Q: One arginine stands out at this site on Campylobacter FlgN, a flagellar biosynthesis protein: it lies among leucines and meets both aspartates and a tryptophan of a 74-residue minibinder.

The target sequence is MINKYLDESISLLNELISITKTDIQNIQEANHSQLDEHTKLKTQIIQKFEEKKHSLDNELVKLAAKSNGTDLASILSDEVKDKLSKLRDTLLELQKTNREYAKSVIVVKEFYDSLIKKMFNADSTSTNSYEQNAINAEQLFKVRV

The starting binder is MEIIKEIRSFRKILKPDATPEIKLNKNLVKFMLKSPEWREIWEAIDGDDDDDIIEEIEEEEEEFEEFLKELKED

In silico complex, binder last:
């Protein structure tokens, strides 16, 4: 049933958005403990969404066959159209959220790459110099927004 | 020393996760929003207003690709 598959699809996409927004916040706080688990979870949710999309495709083919060539807009109920609009809005929100995640990850990765480069470029050849650079990196972790 | 190990571990996790999400966003969103099969569906709920949405998506993709090019050059 189209309404069931639409509701399930929207729910799956909202789960992806929620997890990704959590990851954005965690990355900004340098909390990476959940990132690996969340990547596995998002992969599973995406697989389920692709199955629901396949089911939606099949239901729309069945509906088009019943219409005997009638315009698709005239055979869709208002309930189905409303859920399709929500699905589209949710896909757009996911696209935006995934881009924010990717930008946040890349910015933070470049920040850490710069820290590591400074630690090696400080001409450190002793353990004491190495420990001082580690302390500075810890201070930067604590000051992040 | 523990702080440096944590930074290196964090870098490893971030690097793989950054690229999978970018690739997924292109495949998932483009496939659903721009596919010929789903374009008729989207037009059915909004008439012919999908061109503005598609144009916005293309602009955002182009901006993101420019962002990625900047990182590769660094």
């Amino acid at each position: 049933m189209i309404n069931k598959y639409l509701d399930e699809s929207i729910s799956l996409l909202n789960e992806l958005i929620s997890i990704t927004k959590t990851d954005i916040q965690n990355i900004q706080e340098a909390n990476h403990s959940q990132l690996d688990e969340h990547t596995k979870l998002k992969t599973q949710i995406i697989q389920k969404f692709e199955e629901k999309k396949h089911s939606l495709d099949n239901e729309l083919v069945k509906l088009a066959a019943k219409s005997n060539g009638t315009d698709l807009a005239s055979i869709l109920s208002d309930e189905v159209k409303d859920k399709l609009s929500k699905l589209r809005d949710t896909l757009l929100e996911l696209q935006k959220t995934n881009r924010e995640y990717a930008k946040s990850v890349i910015v933070v990765k470049e920040f850490y790459d710069s820290l590591i480069k400074k630690m090696f470029n400080a001409d450190s050849t002793s353990t004491n110099s190495y420990e001082q650079n580690a302390i500075n990196a810890e201070q930067l972790f604590k000051v992040r927004v | 020393m523990e702080i440096i190990k944590e930074i290196r571990s964090f870098r490893k996790i971030l690097k793989p996760d950054a690229t999978p999400e970018i690739k997924l966003n292109k495949n998932l969103v483009k496939f659903m929003l721009k596919s010929p099969e789903w374009r008729e569906i989207w037009e059915a709920i909004d008439g012919d207003d999908d061109d503005d949405i598609i144009e916005e998506i293309e602009e955002e993709e182009e901006e993101f690709e420019e962002f990625l090019k900047e990182l590769k050059e660094d």

What kind of evidence describes this pair?

A: Every structure and binding effect here is a computed prediction, with nothing measured in a laboratory. The arginine is the target's R88. Edited residues always belong to the binder, and their contacts to the target. Each mutant is compared with the parent, the best design so far.

Q: What do I4->M, K15->H, L33->N and E40->K do? I4 rests on the target's M119, E40 grazes L72, and the others lack steady contacts.

A: Predicted affinity is essentially unchanged, and the parent stays. The pose shifts and M4 meets I116 instead, plausibly trading one hydrophobic contact for another.

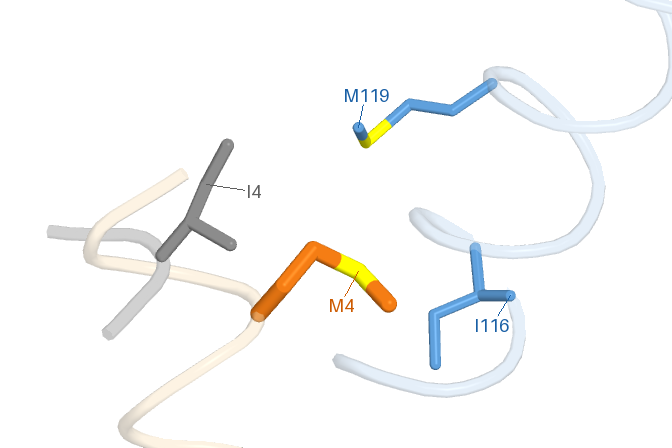
I4->M near target I116 and M119, with the old binder overlaid on the new pose; old side chains are gray, new ones orange and target residues blue. Throughout, dashed lines are the polar contacts of just the one model drawn; only those that persist from model to model count as bonds in the text.

Q: And V29->I, L33->V, A44->W and L68->P? A44 sits against the target's A73, V29 and L68 brush Q95 and I106, and L33 has no steady partner.

A: These are predicted to impair binding and are dropped. No reliable pose emerges, so any explanation is tentative: tryptophan may crowd the space alanine occupied, and proline may disrupt the binder's fourth helix.

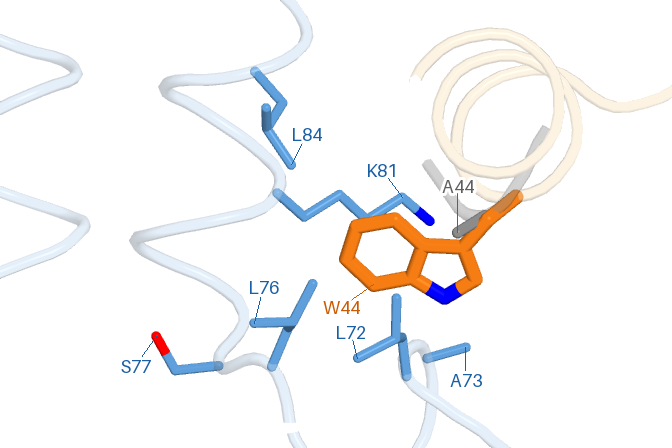
A44->W with target L72, A73, L76 and L84.

Q: What about I3->P, E21->D, N25->L and L33->F? E21 pairs with the target's K42 and touches Y101, N25 skims Q95, N98 and R99, and the others lack steady contacts.

A: Predicted affinity rises sharply, and this mutant becomes the parent. In a shifted pose, L25 nestles among the target's L16, K42, I46, L94 and N98, while F33 covers R88, L91 and L92. D21 keeps the salt bridge and hydrogen-bonds to T39, despite the nearby like charge of D23. Burying more hydrophobic surface probably helps, though no edit is isolated.

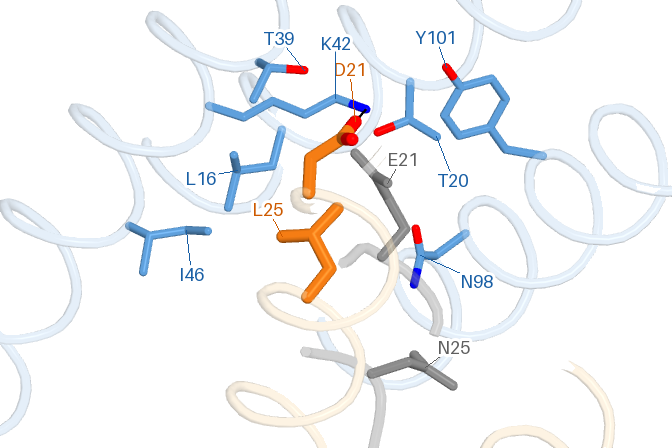
E21->D and N25->L with target L16, T39, K42, I46 and N98.

Q: How do S9->D, T19->V, E55->K and E60->V fare? S9 touches the target's H32 and T19 its V105. E60 hydrogen-bonds to Q95 and pairs with R99, while E55 has no steady partner.

A: The modelled interaction gets weaker, so the parent stays. V60 still touches Q95 and R99 but cannot make either polar bond, a likely cost. D9 and V19 also lose their former partners.

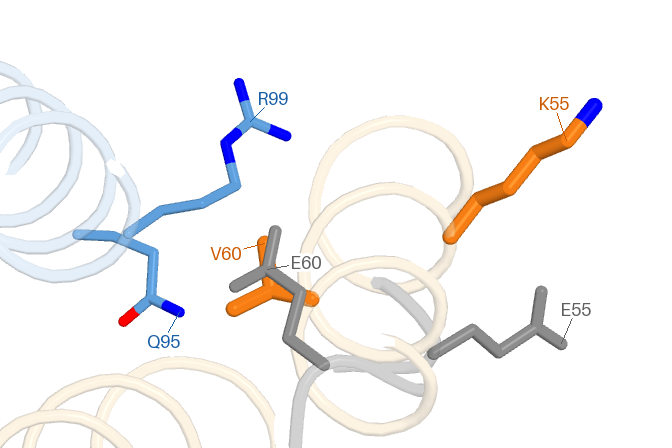
E60->V and E55->K with target Q95 and R99.

Q: Take D21->E, L25->H, M32->W and L68->E. D21 bonds to the target's T39 and K42, L25 sits by L16, I46 and L94, M32 spans F49, K53 and L91, and L68 grazes K109.

A: Predicted affinity falls steeply, and the mutant is discarded. The pose moves, E21 loses T39, and H25 leaves the hydrophobic patch for Q95. W32 reaches additional leucines, but that seemingly cannot make up for placing a polar ring at position 25.

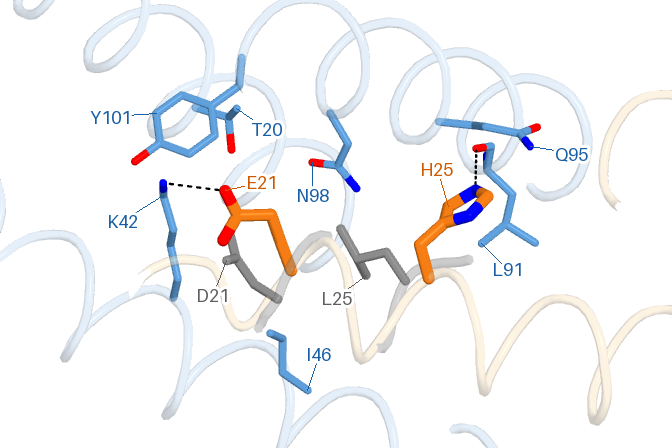
D21->E and L25->H with target K42, I46, Q95 and N98, the old binder overlaid on the new pose.

Q: What happens with K12->R, L14->F, L25->I and F67->L? K12 pairs with the target's D36, L14 touches K109 and Y112, L25 occupies that same patch, and F67 lies along I106, K109 and E110.

A: The set is predicted to impair binding and is not kept. R12 preserves the salt bridge and F14 adds V108, but I25 loses L16 and I46, and L67 retains only I106. Isoleucine branches nearer the backbone than leucine, which may limit its reach.

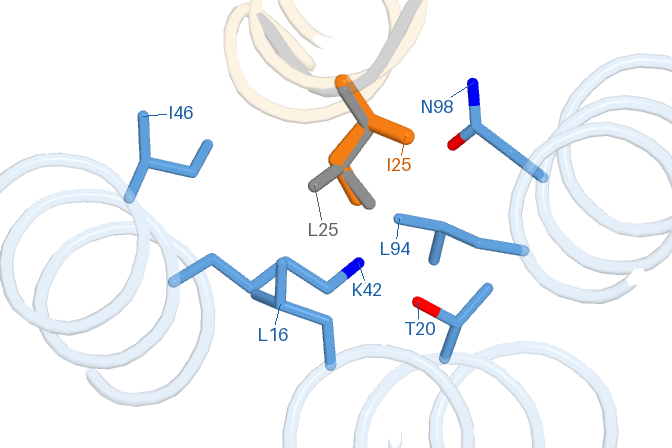
L25->I with target L16, K42, I46, L94 and N98.

Q: And K26->Q, M32->V, I41->L and F67->M? K26 brushes the target's Q95 and N98, I41 meets L60 and L84, and M32 and F67 sit as before.

A: The modelled interaction gets much weaker, leaving the parent in place. The pose shifts, V32 misses K53, and M67 swaps K109 and E110 for R99 and K103, while L41 adds L72. Valine may be too short to span methionine's site.

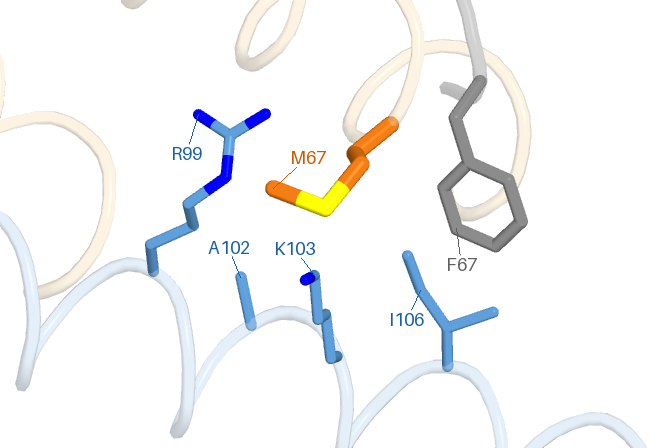
F67->M with target R99, K103 and I106, the old binder overlaid on the new pose.

Q: What of R11->L, K26->Q, E37->L and D46->F? R11 leans on the target's F141, K26 has its glancing contacts, and neither acid has a steady partner.

A: These are predicted to improve binding, and all are carried into a new parent. With a shift in pose, L11 meets the target's K109, L37 reaches D57 and L60, and F46 lies against S85 and R88. Q26 only grazes N98. Turning idle acids into hydrophobic contacts probably contributes.

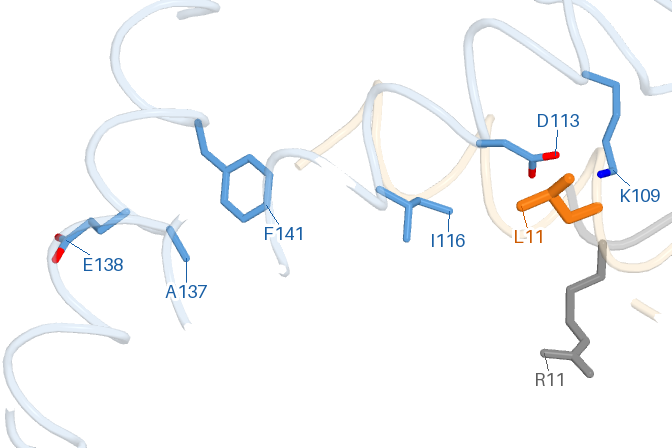
R11->L with target K109, D113, I116 and F141.

Q: How about I7->Q, L14->A, E60->L and D74->N? I7 touches the target's Y112 and I116, and L14 its V105 and K109. E60 bonds to Q95 and R99, and D74 pairs with K109.

A: Predicted affinity falls, and the parent is retained. Q7 and A14 now meet the target's C-terminal stretch instead. L60 touches R99 and A102, but neither it nor N74 can form a salt bridge, which may explain part of the decline.

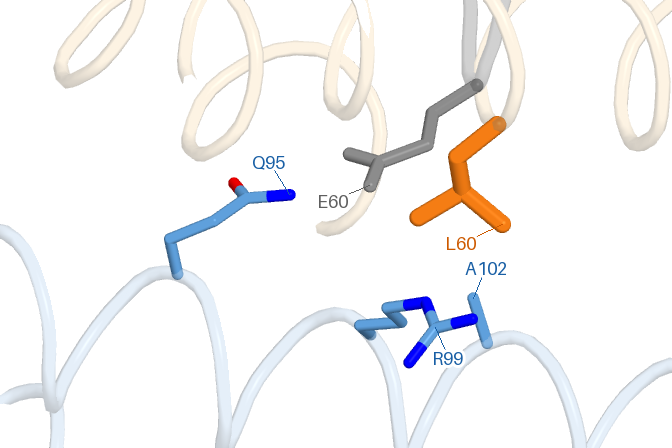
E60->L with target Q95, R99 and A102.

Q: What follows from I4->L, E6->Q, I7->D and L28->I? I4 and I7 cover the target's M119, Y112 and I116, E6 skims A30 and H32, and L28 rests on I46 and F49.

A: The modelled interaction holds about level, and the parent stays. I28 keeps the same partners. D7 loses contact, but L4 takes up Y112, L115 and I116, perhaps compensating.

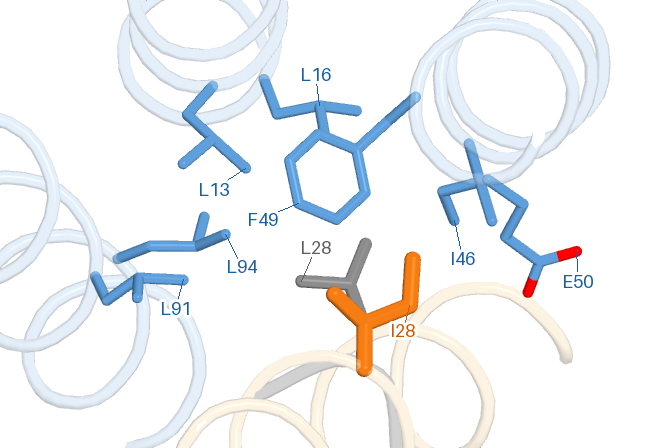
L28->I with target I46, F49 and L94.

Q: And I13->V, A18->L, I57->F and L71->Y? I13 touches the target's L35, A18 grazes L35 and T39, I57 meets Q95, and L71 meets K109.

A: A large fall in affinity is predicted, so none is kept. V13, F57 and Y71 retain or extend their contacts, and L18 brushes Y101. The binder's I53 and E56 lose their links to L92 and Q95, but the contacts do not explain so large a drop.

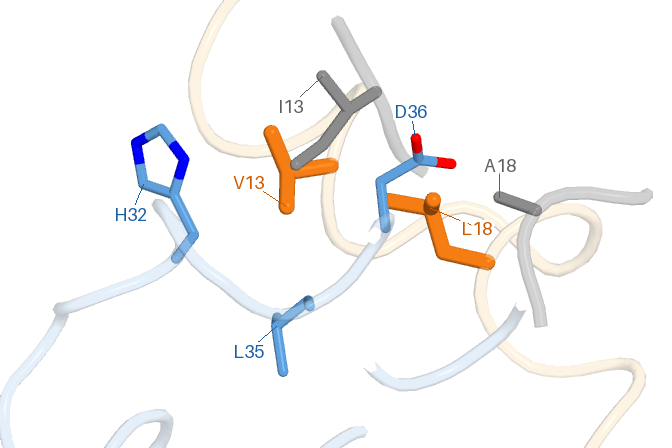
I13->V and A18->L with target H32, L35 and D36.

Q: Consider I7->F, Q26->D, F46->Y and I53->V. I7 lies on the target's Y112 and I116, Q26 grazes N98, F46 covers S85 and R88, and I53 touches L92.

A: This mutant is predicted to impair binding severely and is set aside. D26 gains a salt bridge to R99 and Y46 a hydrogen bond to S85, yet F7 only skims Y112, and the binder's I4 and F10 lose contacts. The first helix may seat less well, though the cause is uncertain.

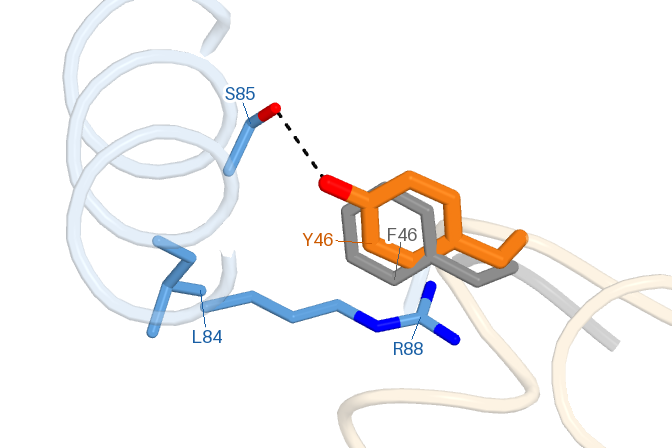
F46->Y with target L84, S85 and R88.

Q: What do M1->D, L14->K, M32->I and F33->D do? M1 has no steady partner, L14 touches the target's V105 and K109, M32 spans F49, K53 and L91, and F33 covers R88, L91 and L92.

A: Predicted affinity drops a long way, and the parent stands. In the shifted pose, K14 moves to Y112, I32 misses K53, and D33 has no lasting contact, even with R88. That patch seems to suit a broad nonpolar face better than an opposite charge.

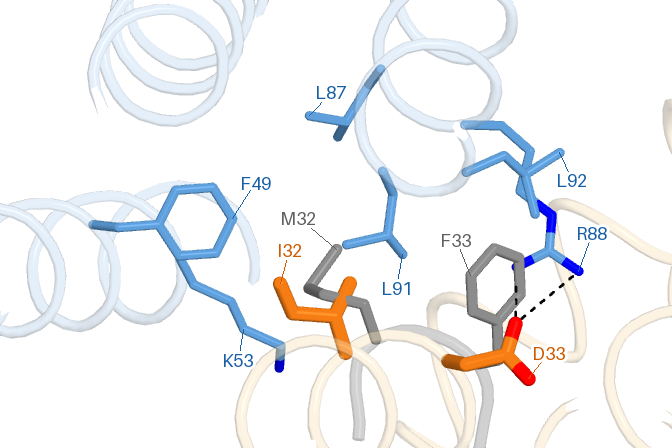
M32->I and F33->D with target F49, K53, R88, L91 and L92.

Q: And D21->S, F33->M, D50->F and L71->I? D21 and D50 form salt bridges with the target's K42 and R88, F33 sits as before, and L71 touches K109.

A: The modelled interaction weakens, so these are dropped. S21 hydrogen-bonds to K42 and F50 leans on R88, but both charge pairs are gone, and M33 merely brushes L92. Any of these losses could contribute.

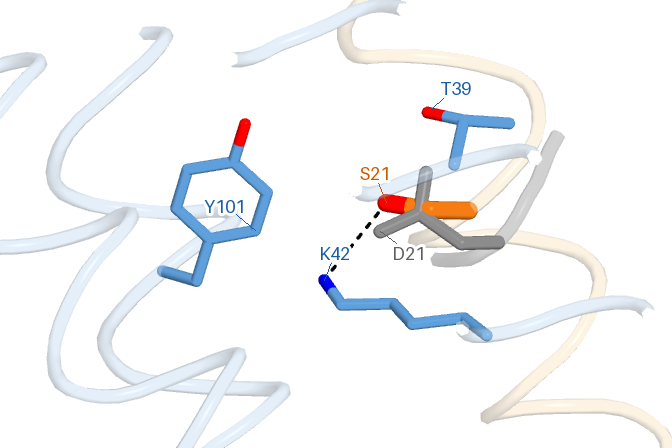
D21->S with target T39, K42 and Y101.

Q: What about F10->L, L24->M, L37->H and E56->Q? F10 sits among the target's I27, H32, L35, V108, K109 and Y112. L24 touches T43 and I46, L37 meets D57 and L60, and E56 bonds to Q95 and R99.

A: Binding is predicted to suffer, and the parent is unchanged. L10 keeps only H32 and Y112, suggesting that leucine underfills the pocket. H37 and Q56 just skim their partners, while M24 preserves its contacts.

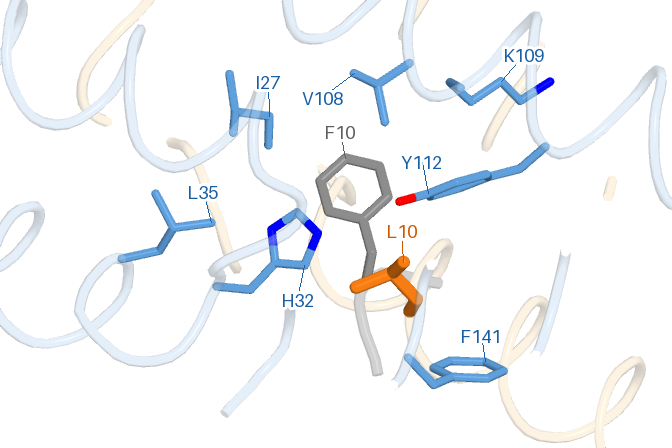
F10->L with target I27, H32, L35, V108, K109 and Y112.

Q: How do I4->Y, T19->K, D21->Y and F64->A fare? I4 touches the target's M119, T19 grazes L35, T39 and Y101, D21 bonds to T39 and K42, and F64 covers A102 and I106.

A: Predicted affinity falls, and the edits are not kept. Y4 stays on M119 and Y21 hydrogen-bonds to T20, but the K42 salt bridge disappears, and K19 and A64 lack steady contacts. Losing both a charge pair and the ring at position 64 probably outweighs the gains.

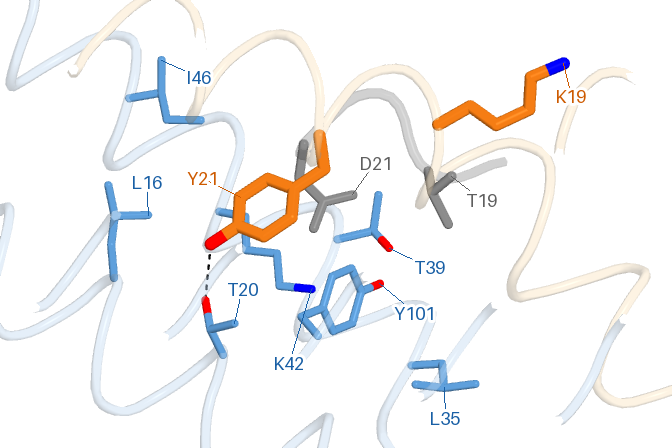
D21->Y and T19->K with target T20, T39, K42, I46 and Y101.

Q: Which design is best overall?

A: The one carrying I3->P, R11->L, E21->D, N25->L, K26->Q, L33->F, E37->L and D46->F. Its interface is confidently modelled, and its predicted binding is far stronger than the starting binder's.

Its sequence is MEPIKEIRSFLKILKPDATPDIKLLQNLVKFMFKSPLWREIWEAIFGDDDDDIIEEIEEEEEEFEEFLKELKED

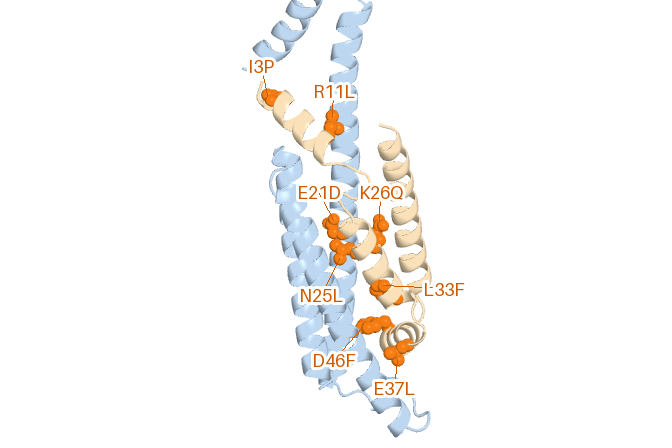
The whole final complex, with the target pale blue, the binder pale orange and side chains that differ from the start as orange spheres.

Q: What does this target want from a binder?

A: The predictions favor broad hydrophobic coverage with well-placed acids, though grouped edits leave individual credit uncertain. The binder's F10 fills the pocket by target L35 and Y112, L25 reaches L16 and L94, M32 spans F49 and K53, and F33 and F46 flank R88. L37, W38 and W42 cover the leucines from L56 to L87, while F64 and F67 lie along I106. Among the acids, D21 pairs with target K42, D50 with R88, and E56 and E60 with R99.

The predictions argue against neutralizing those acids, shrinking the phenylalanines, putting polar side chains at binder positions 25 or 33, or replacing L25 or M32 with residues that branch near the backbone.